Editing a minibinder against an Hpt domain

Target, an Hpt domain-containing protein from a Bacteroidales bacterium: MNRKFKYVKLSYLKELSEESNDFIAEMINIFIRQVPVYITNMNKYLKDRNYEALNREAHTAKSSAMVFNMEETAEILKEIELTANDNNRNSISALISKAGNELNLACRELTDYLSEITNS

Starting binder, 72 residues: DDLEELRELAERMADEDSDDEEDFDELERLMEKVAGDSQYVRAFRKLRRRFDDGDVGADEAFWLVEVFIERQ

The site was mostly helical. Binder helix 3 lay against target Y12, L16 and F23, with charged contacts to E15 and E18. Binder helix 4 covered the target's M27, I30, M66 and V67, bordered by polar residues including E26, R33, Q34, H59 and K62. All structures and binding effects here came from computation, not experiment.

Step 1 was L47A/R71A. The leucine had rested on target Y12 and L16, while the arginine lay against I30 and paired with E26. The edits were predicted to improve binding and became the running best. Both alanines only grazed the target, so the contacts did not explain the gain.

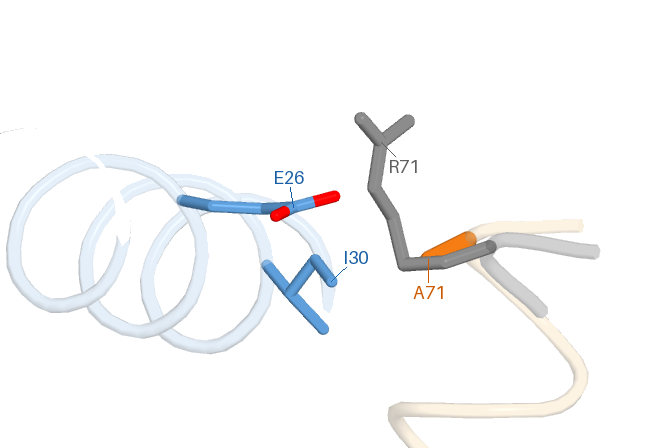
R71A beside target E26 and I30, with the old side chain gray, the new one orange and target residues blue. Throughout, dashed lines are the polar contacts of just the one model drawn; the text follows the consensus of the predictions, so the two can differ.

Step 2, E60P/A71I, replaced a glutamate lying on target Y12, M66 and V67 and an alanine that just reached E26. Predicted binding was essentially unchanged, and the running best stayed. Proline covered the same three residues, suggesting that position 60 needed no charge, and isoleucine made little contact.

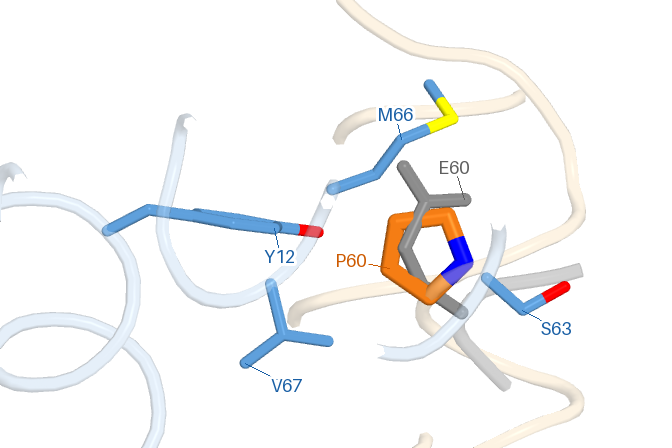
E60P with target Y12, S63, M66 and V67.

Step 3 combined A43G/W63F/E70A. The alanine had touched target L16 and F23, and the glutamate had paired with R33. The tryptophan had spanned target M27, F31, Q34, S64, V67 and F68, hydrogen bonding to Q34. The variant was expected to bind about as well and was not kept. Glycine and the new alanine hardly made contact, but phenylalanine covered target M27, I30 and V67. New hydrogen bonds, from binder E60 to target Y12 and binder E66 to target Q34, may have offset the losses.

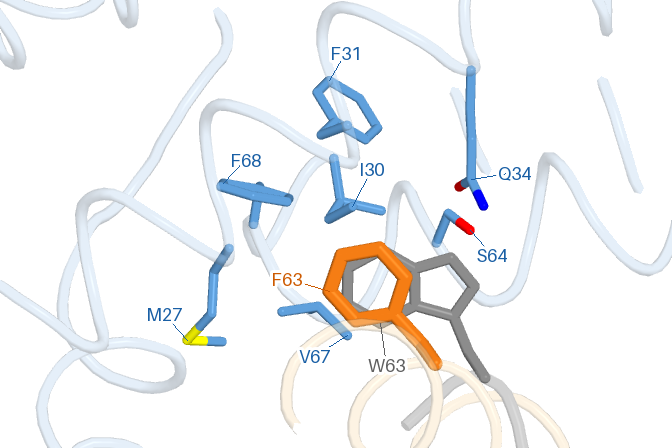
W63F among target M27, I30, F31, Q34, S64, V67 and F68.

In step 4, A43P/D59E changed that same alanine and an aspartate that had hydrogen bonded to target H59, paired with K62 and touched S63. This was predicted to impair binding severely. The binder shifted, proline met target F23 and E26, and the glutamate found no stable partner. Proline lacks a backbone amide hydrogen and may have strained helix 3, although either edit could have been responsible.

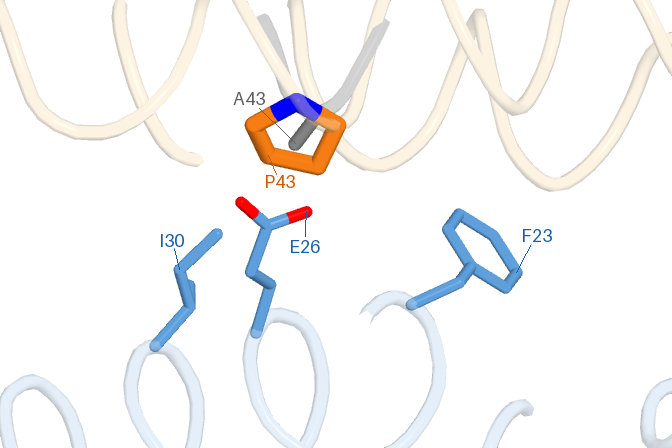
A43P near target F23, E26 and I30, with the old binder laid onto the new pose.

Step 5 tried Q39Y/A47L/W63Y. The glutamine had touched target F23 and bonded to the S17 backbone, the alanine had skimmed Y12 and L16, and the tryptophan had filled the patch around M27. A much weaker binder was expected. Binder Y39 lay on target S20 and F23 without the backbone bond, and leucine regained its original contacts. Binder Y63 lost target F31 and Q34. Since phenylalanine had been tolerated there, the hydroxyl may have suited this greasy patch poorly, but its effect was not isolated.

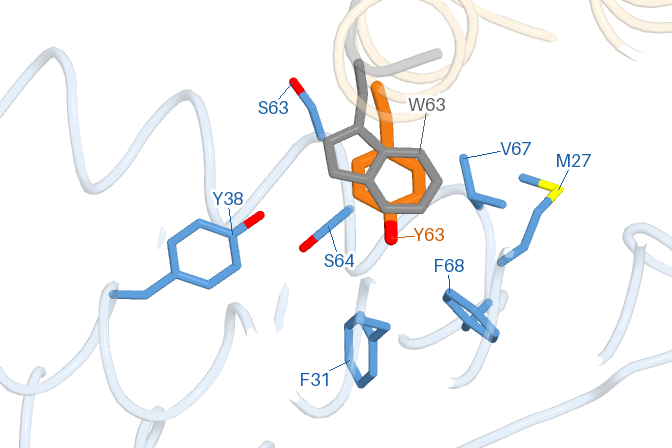
W63Y among target M27, F31, Y38, S63, S64, V67 and F68.

Step 6, R42H/W63L, exchanged an arginine paired with target E18 and, again, the broadly packed tryptophan. Binding was predicted to be greatly impaired, and no reliable pose emerged. Histidine is shorter and mostly neutral, and leucine offers no flat ring, so two anchors may have weakened together.

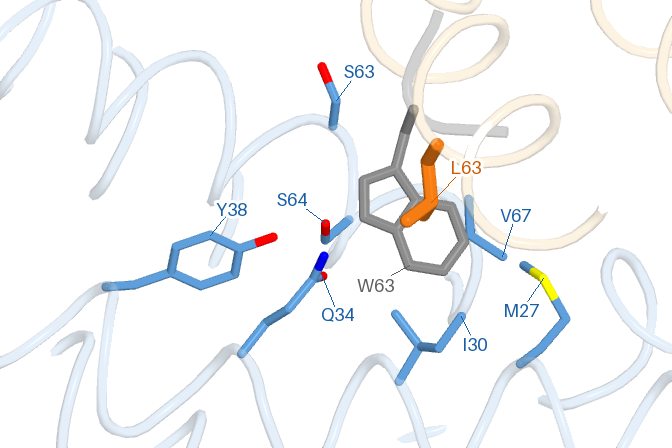
W63L with target M27, I30, Q34, Y38, S63, S64 and V67.

Step 7 was D15E/A43R/D59E. The first aspartate had only brushed target R56, the alanine had sat on L16 and F23, and the second aspartate had engaged H59, K62 and S63. The result was expected to be a far weaker binder. Binder E15 approached the like-charged target E52, and binder E59 lost its polar bonds. Arginine bonded to the target S17 backbone while binder Q39 let go of it. Charge repulsion and crowding at position 43 were both plausible causes.

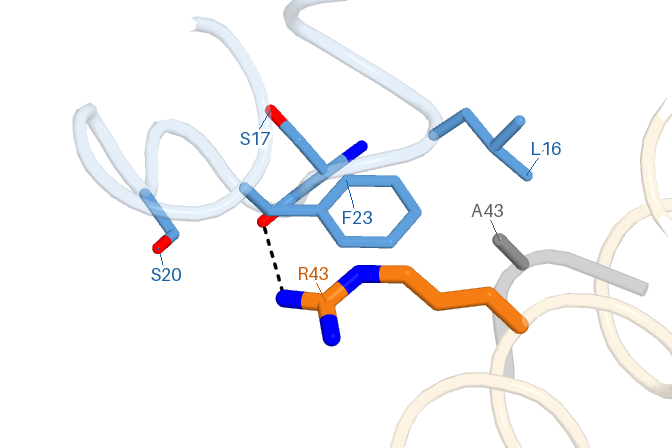
A43R beside target L16, S17, S20 and F23.

Step 8 paired Q39F/E66D, replacing the glutamine bonded to target S17 and a glutamate at the fringe of target T60. These edits were predicted to impair binding. Phenylalanine lay on target E18, S20 and F23, while aspartate remained peripheral. Like tyrosine before it, the ring gave up the backbone hydrogen bond, which may have been the cost.

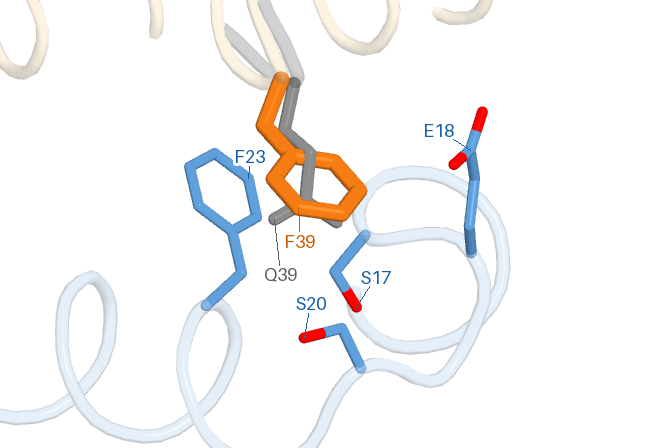
Q39F with target S17, E18, S20 and F23.

In step 9, D15P/L64F/E66Q altered two residues in faint contact with target R56 and T60, respectively, and a leucine resting on M27. The design was expected to be a weaker binder. Proline and glutamine stayed marginal, while phenylalanine spread over target L16, F23, M27 and V67. The contacts offered no clear explanation, though proline may have disturbed helix 1.

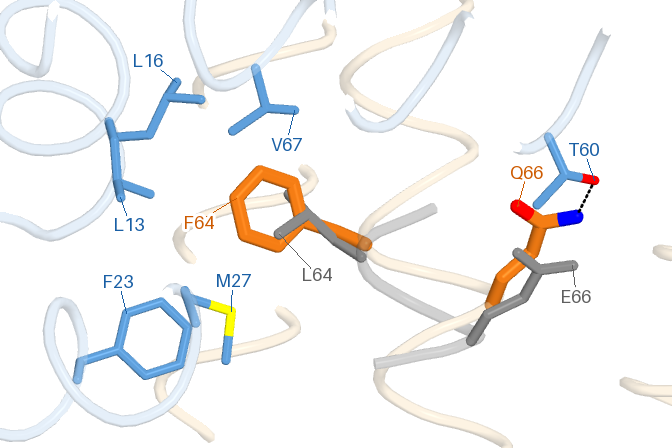
L64F/E66Q with target L13, L16, F23, M27, T60 and V67.

Step 10 was K46P/D59E. The lysine had touched target L16, paired with E18 and bonded to the E15 backbone, and the aspartate had held H59, K62 and S63. The prediction was again impaired binding. Proline retained only target L16, and binder R50 lost its salt bridge to target E15. The glutamate kept target K62 and S63 but not H59. A proline within helix 3 or the longer acid could have loosened the fit.

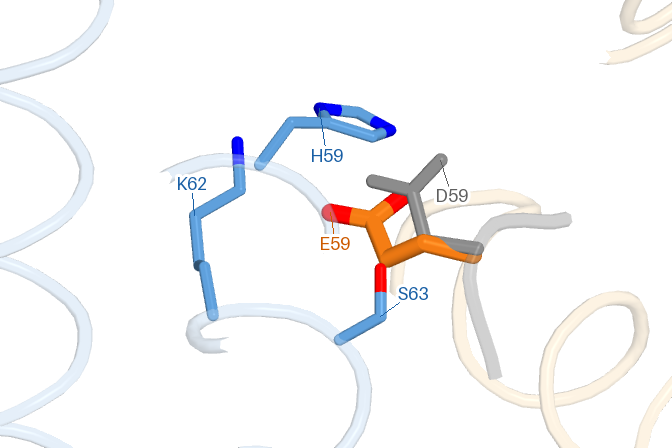
D59E beside target H59, K62 and S63.

Step 11, K46F/R50D, removed that lysine together with an arginine that lay on target Y12 and paired with E15. Little change in binding was predicted, so the running best stood. Phenylalanine packed against target Y12, E15 and L16, and aspartate made no lasting contact. The added packing may have compensated for two lost salt bridges.

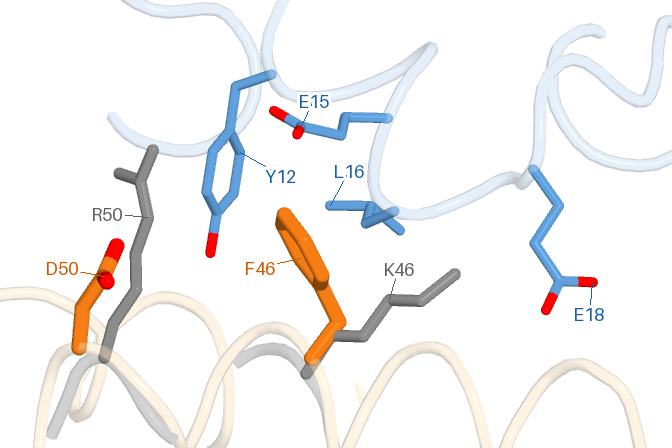
K46F/R50D with target Y12, E15, L16 and E18.

Step 12 applied D15E/D59K to the aspartate near target R56 and the one paired with target K62. A weaker binder was expected. The glutamate had no consistent partner, and the lysine merely leaned on target H59. Replacing an acid with a base beside target K62 probably turned attraction into repulsion.

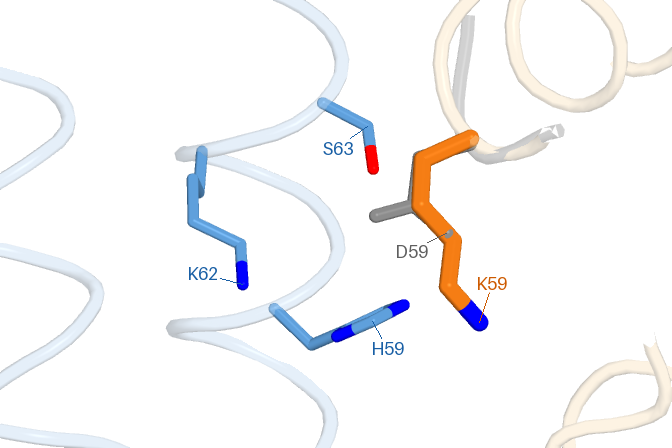
D59K beside target H59, K62 and S63.

Step 13, K46R/A47K/D59I, changed the lysine paired with target E18, the alanine near Y12 and L16, and the aspartate paired with K62. It was predicted to impair binding heavily, and the complex could not be modelled with confidence. Isoleucine could make none of the aspartate's polar side-chain bonds, and lysine brought charge toward a hydrophobic surface, so several causes were possible.

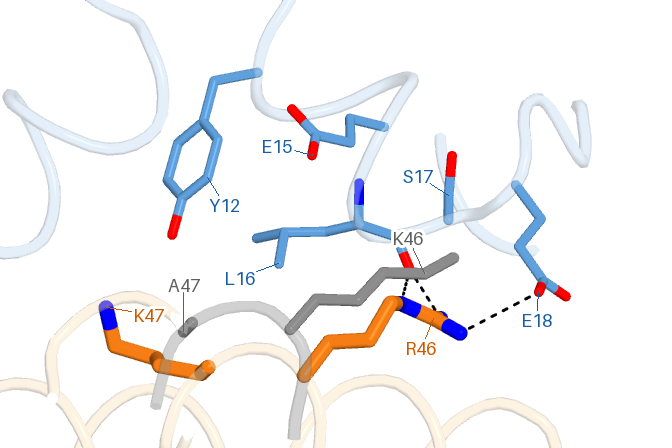
K46R/A47K with target Y12, E15, L16, S17 and E18.

Step 14, A43L/A71L, enlarged the alanine on target L16 and F23 and the one near E26. This variant was expected to be a weaker binder. The pose moved, with L43 on target F23 and E26 and L71 scarcely reaching R33. Binder Q39 and Y40 both came off target F23. Together with the proline and arginine variants, this suggested little spare room at position 43.

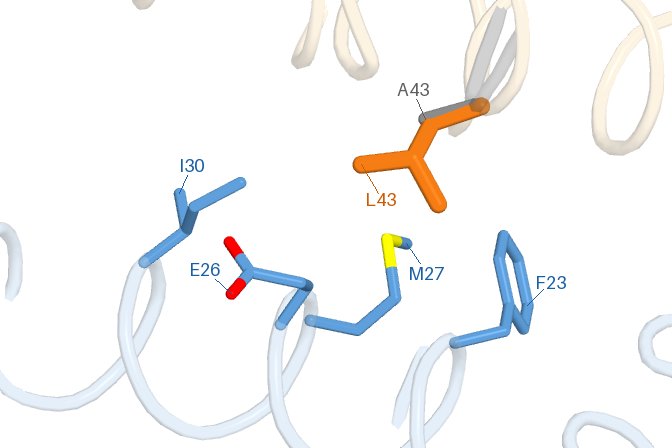
A43L near target F23, E26, M27 and I30, with the old binder laid onto the new pose.

Step 15 was A47W/A71R, at alanines in slight contact with target Y12 and L16, and with E26, respectively. Binding was predicted to improve, making this the running best. Arginine recovered its salt bridge to target E26 and its packing on I30, while tryptophan hardly touched the target. Binder D17 and F62 now engaged target H59, and binder D59 traded its bond to that histidine for a backbone bond to target S63. Binder K46 lost its polar bonds. The gain may have come from this resettling, the restored salt bridge, or both.

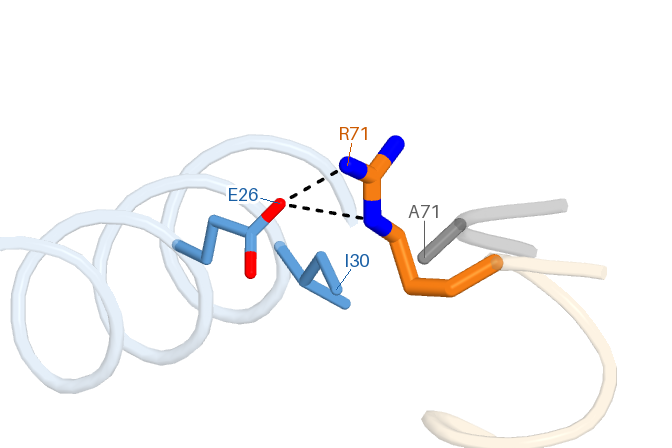
A71R beside target E26 and I30.

Step 16 combined D37K/E66D/R71A. The loop aspartate had no regular target contact, the glutamate had grazed target Q34, Y38 and T60, and the arginine had held E26 and I30. The design was expected to be a stronger binder and became the running best. Neither lysine nor alanine made steady contact, but D66 hydrogen bonded to target Q34, and binder Y40 gained target M27. The new bond may have helped, although E66D had made no such bond in step 8. The salt bridge at position 71 appeared dispensable.

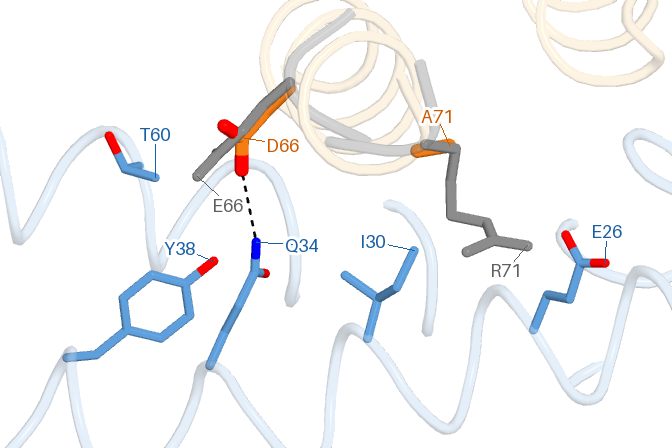
E66D/R71A with target E26, I30, Q34, Y38 and T60.

That design was the best overall. It differed from the start by D37K/L47W/E66D/R71A, had a confidently modelled interface and was expected to be a much stronger binder.

Final binder: DDLEELRELAERMADEDSDDEEDFDELERLMEKVAGKSQYVRAFRKWRRRFDDGDVGADEAFWLVDVFIEAQ

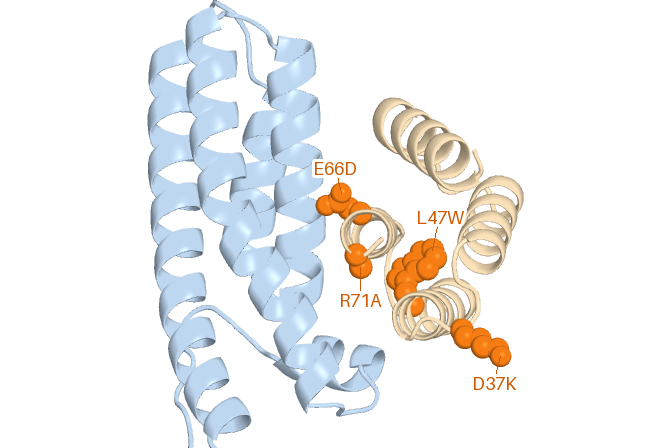
The final complex, target pale blue and binder pale orange, with side chains that differ from the start as orange spheres.

Because edits always came in groups, the preferences at single positions remained inferences. The predictions favored a hydrophobic core: tryptophan at binder position 63, or possibly phenylalanine, over target M27 and V67, supported by binder Y40, L64 and V67. Position 43 was best kept small against target L16 and F23, and position 39 best left as glutamine, bonded to the target S17 backbone.

Around that core they favored aspartate at 59 facing target K62, since every design that replaced it fared worse. The best design also paired binder R42 with target E18, binder R50 with target E15 and binder E70 with target R33, and set binder D66 against target Q34, though the salt bridges at 50 and 70 could be traded away. Positions 47 and 71 accepted both small and large residues, depending on context. The predictions argued against bulk at 43, rings at 39, tyrosine or leucine at 63, and proline at 15, 43 or 46.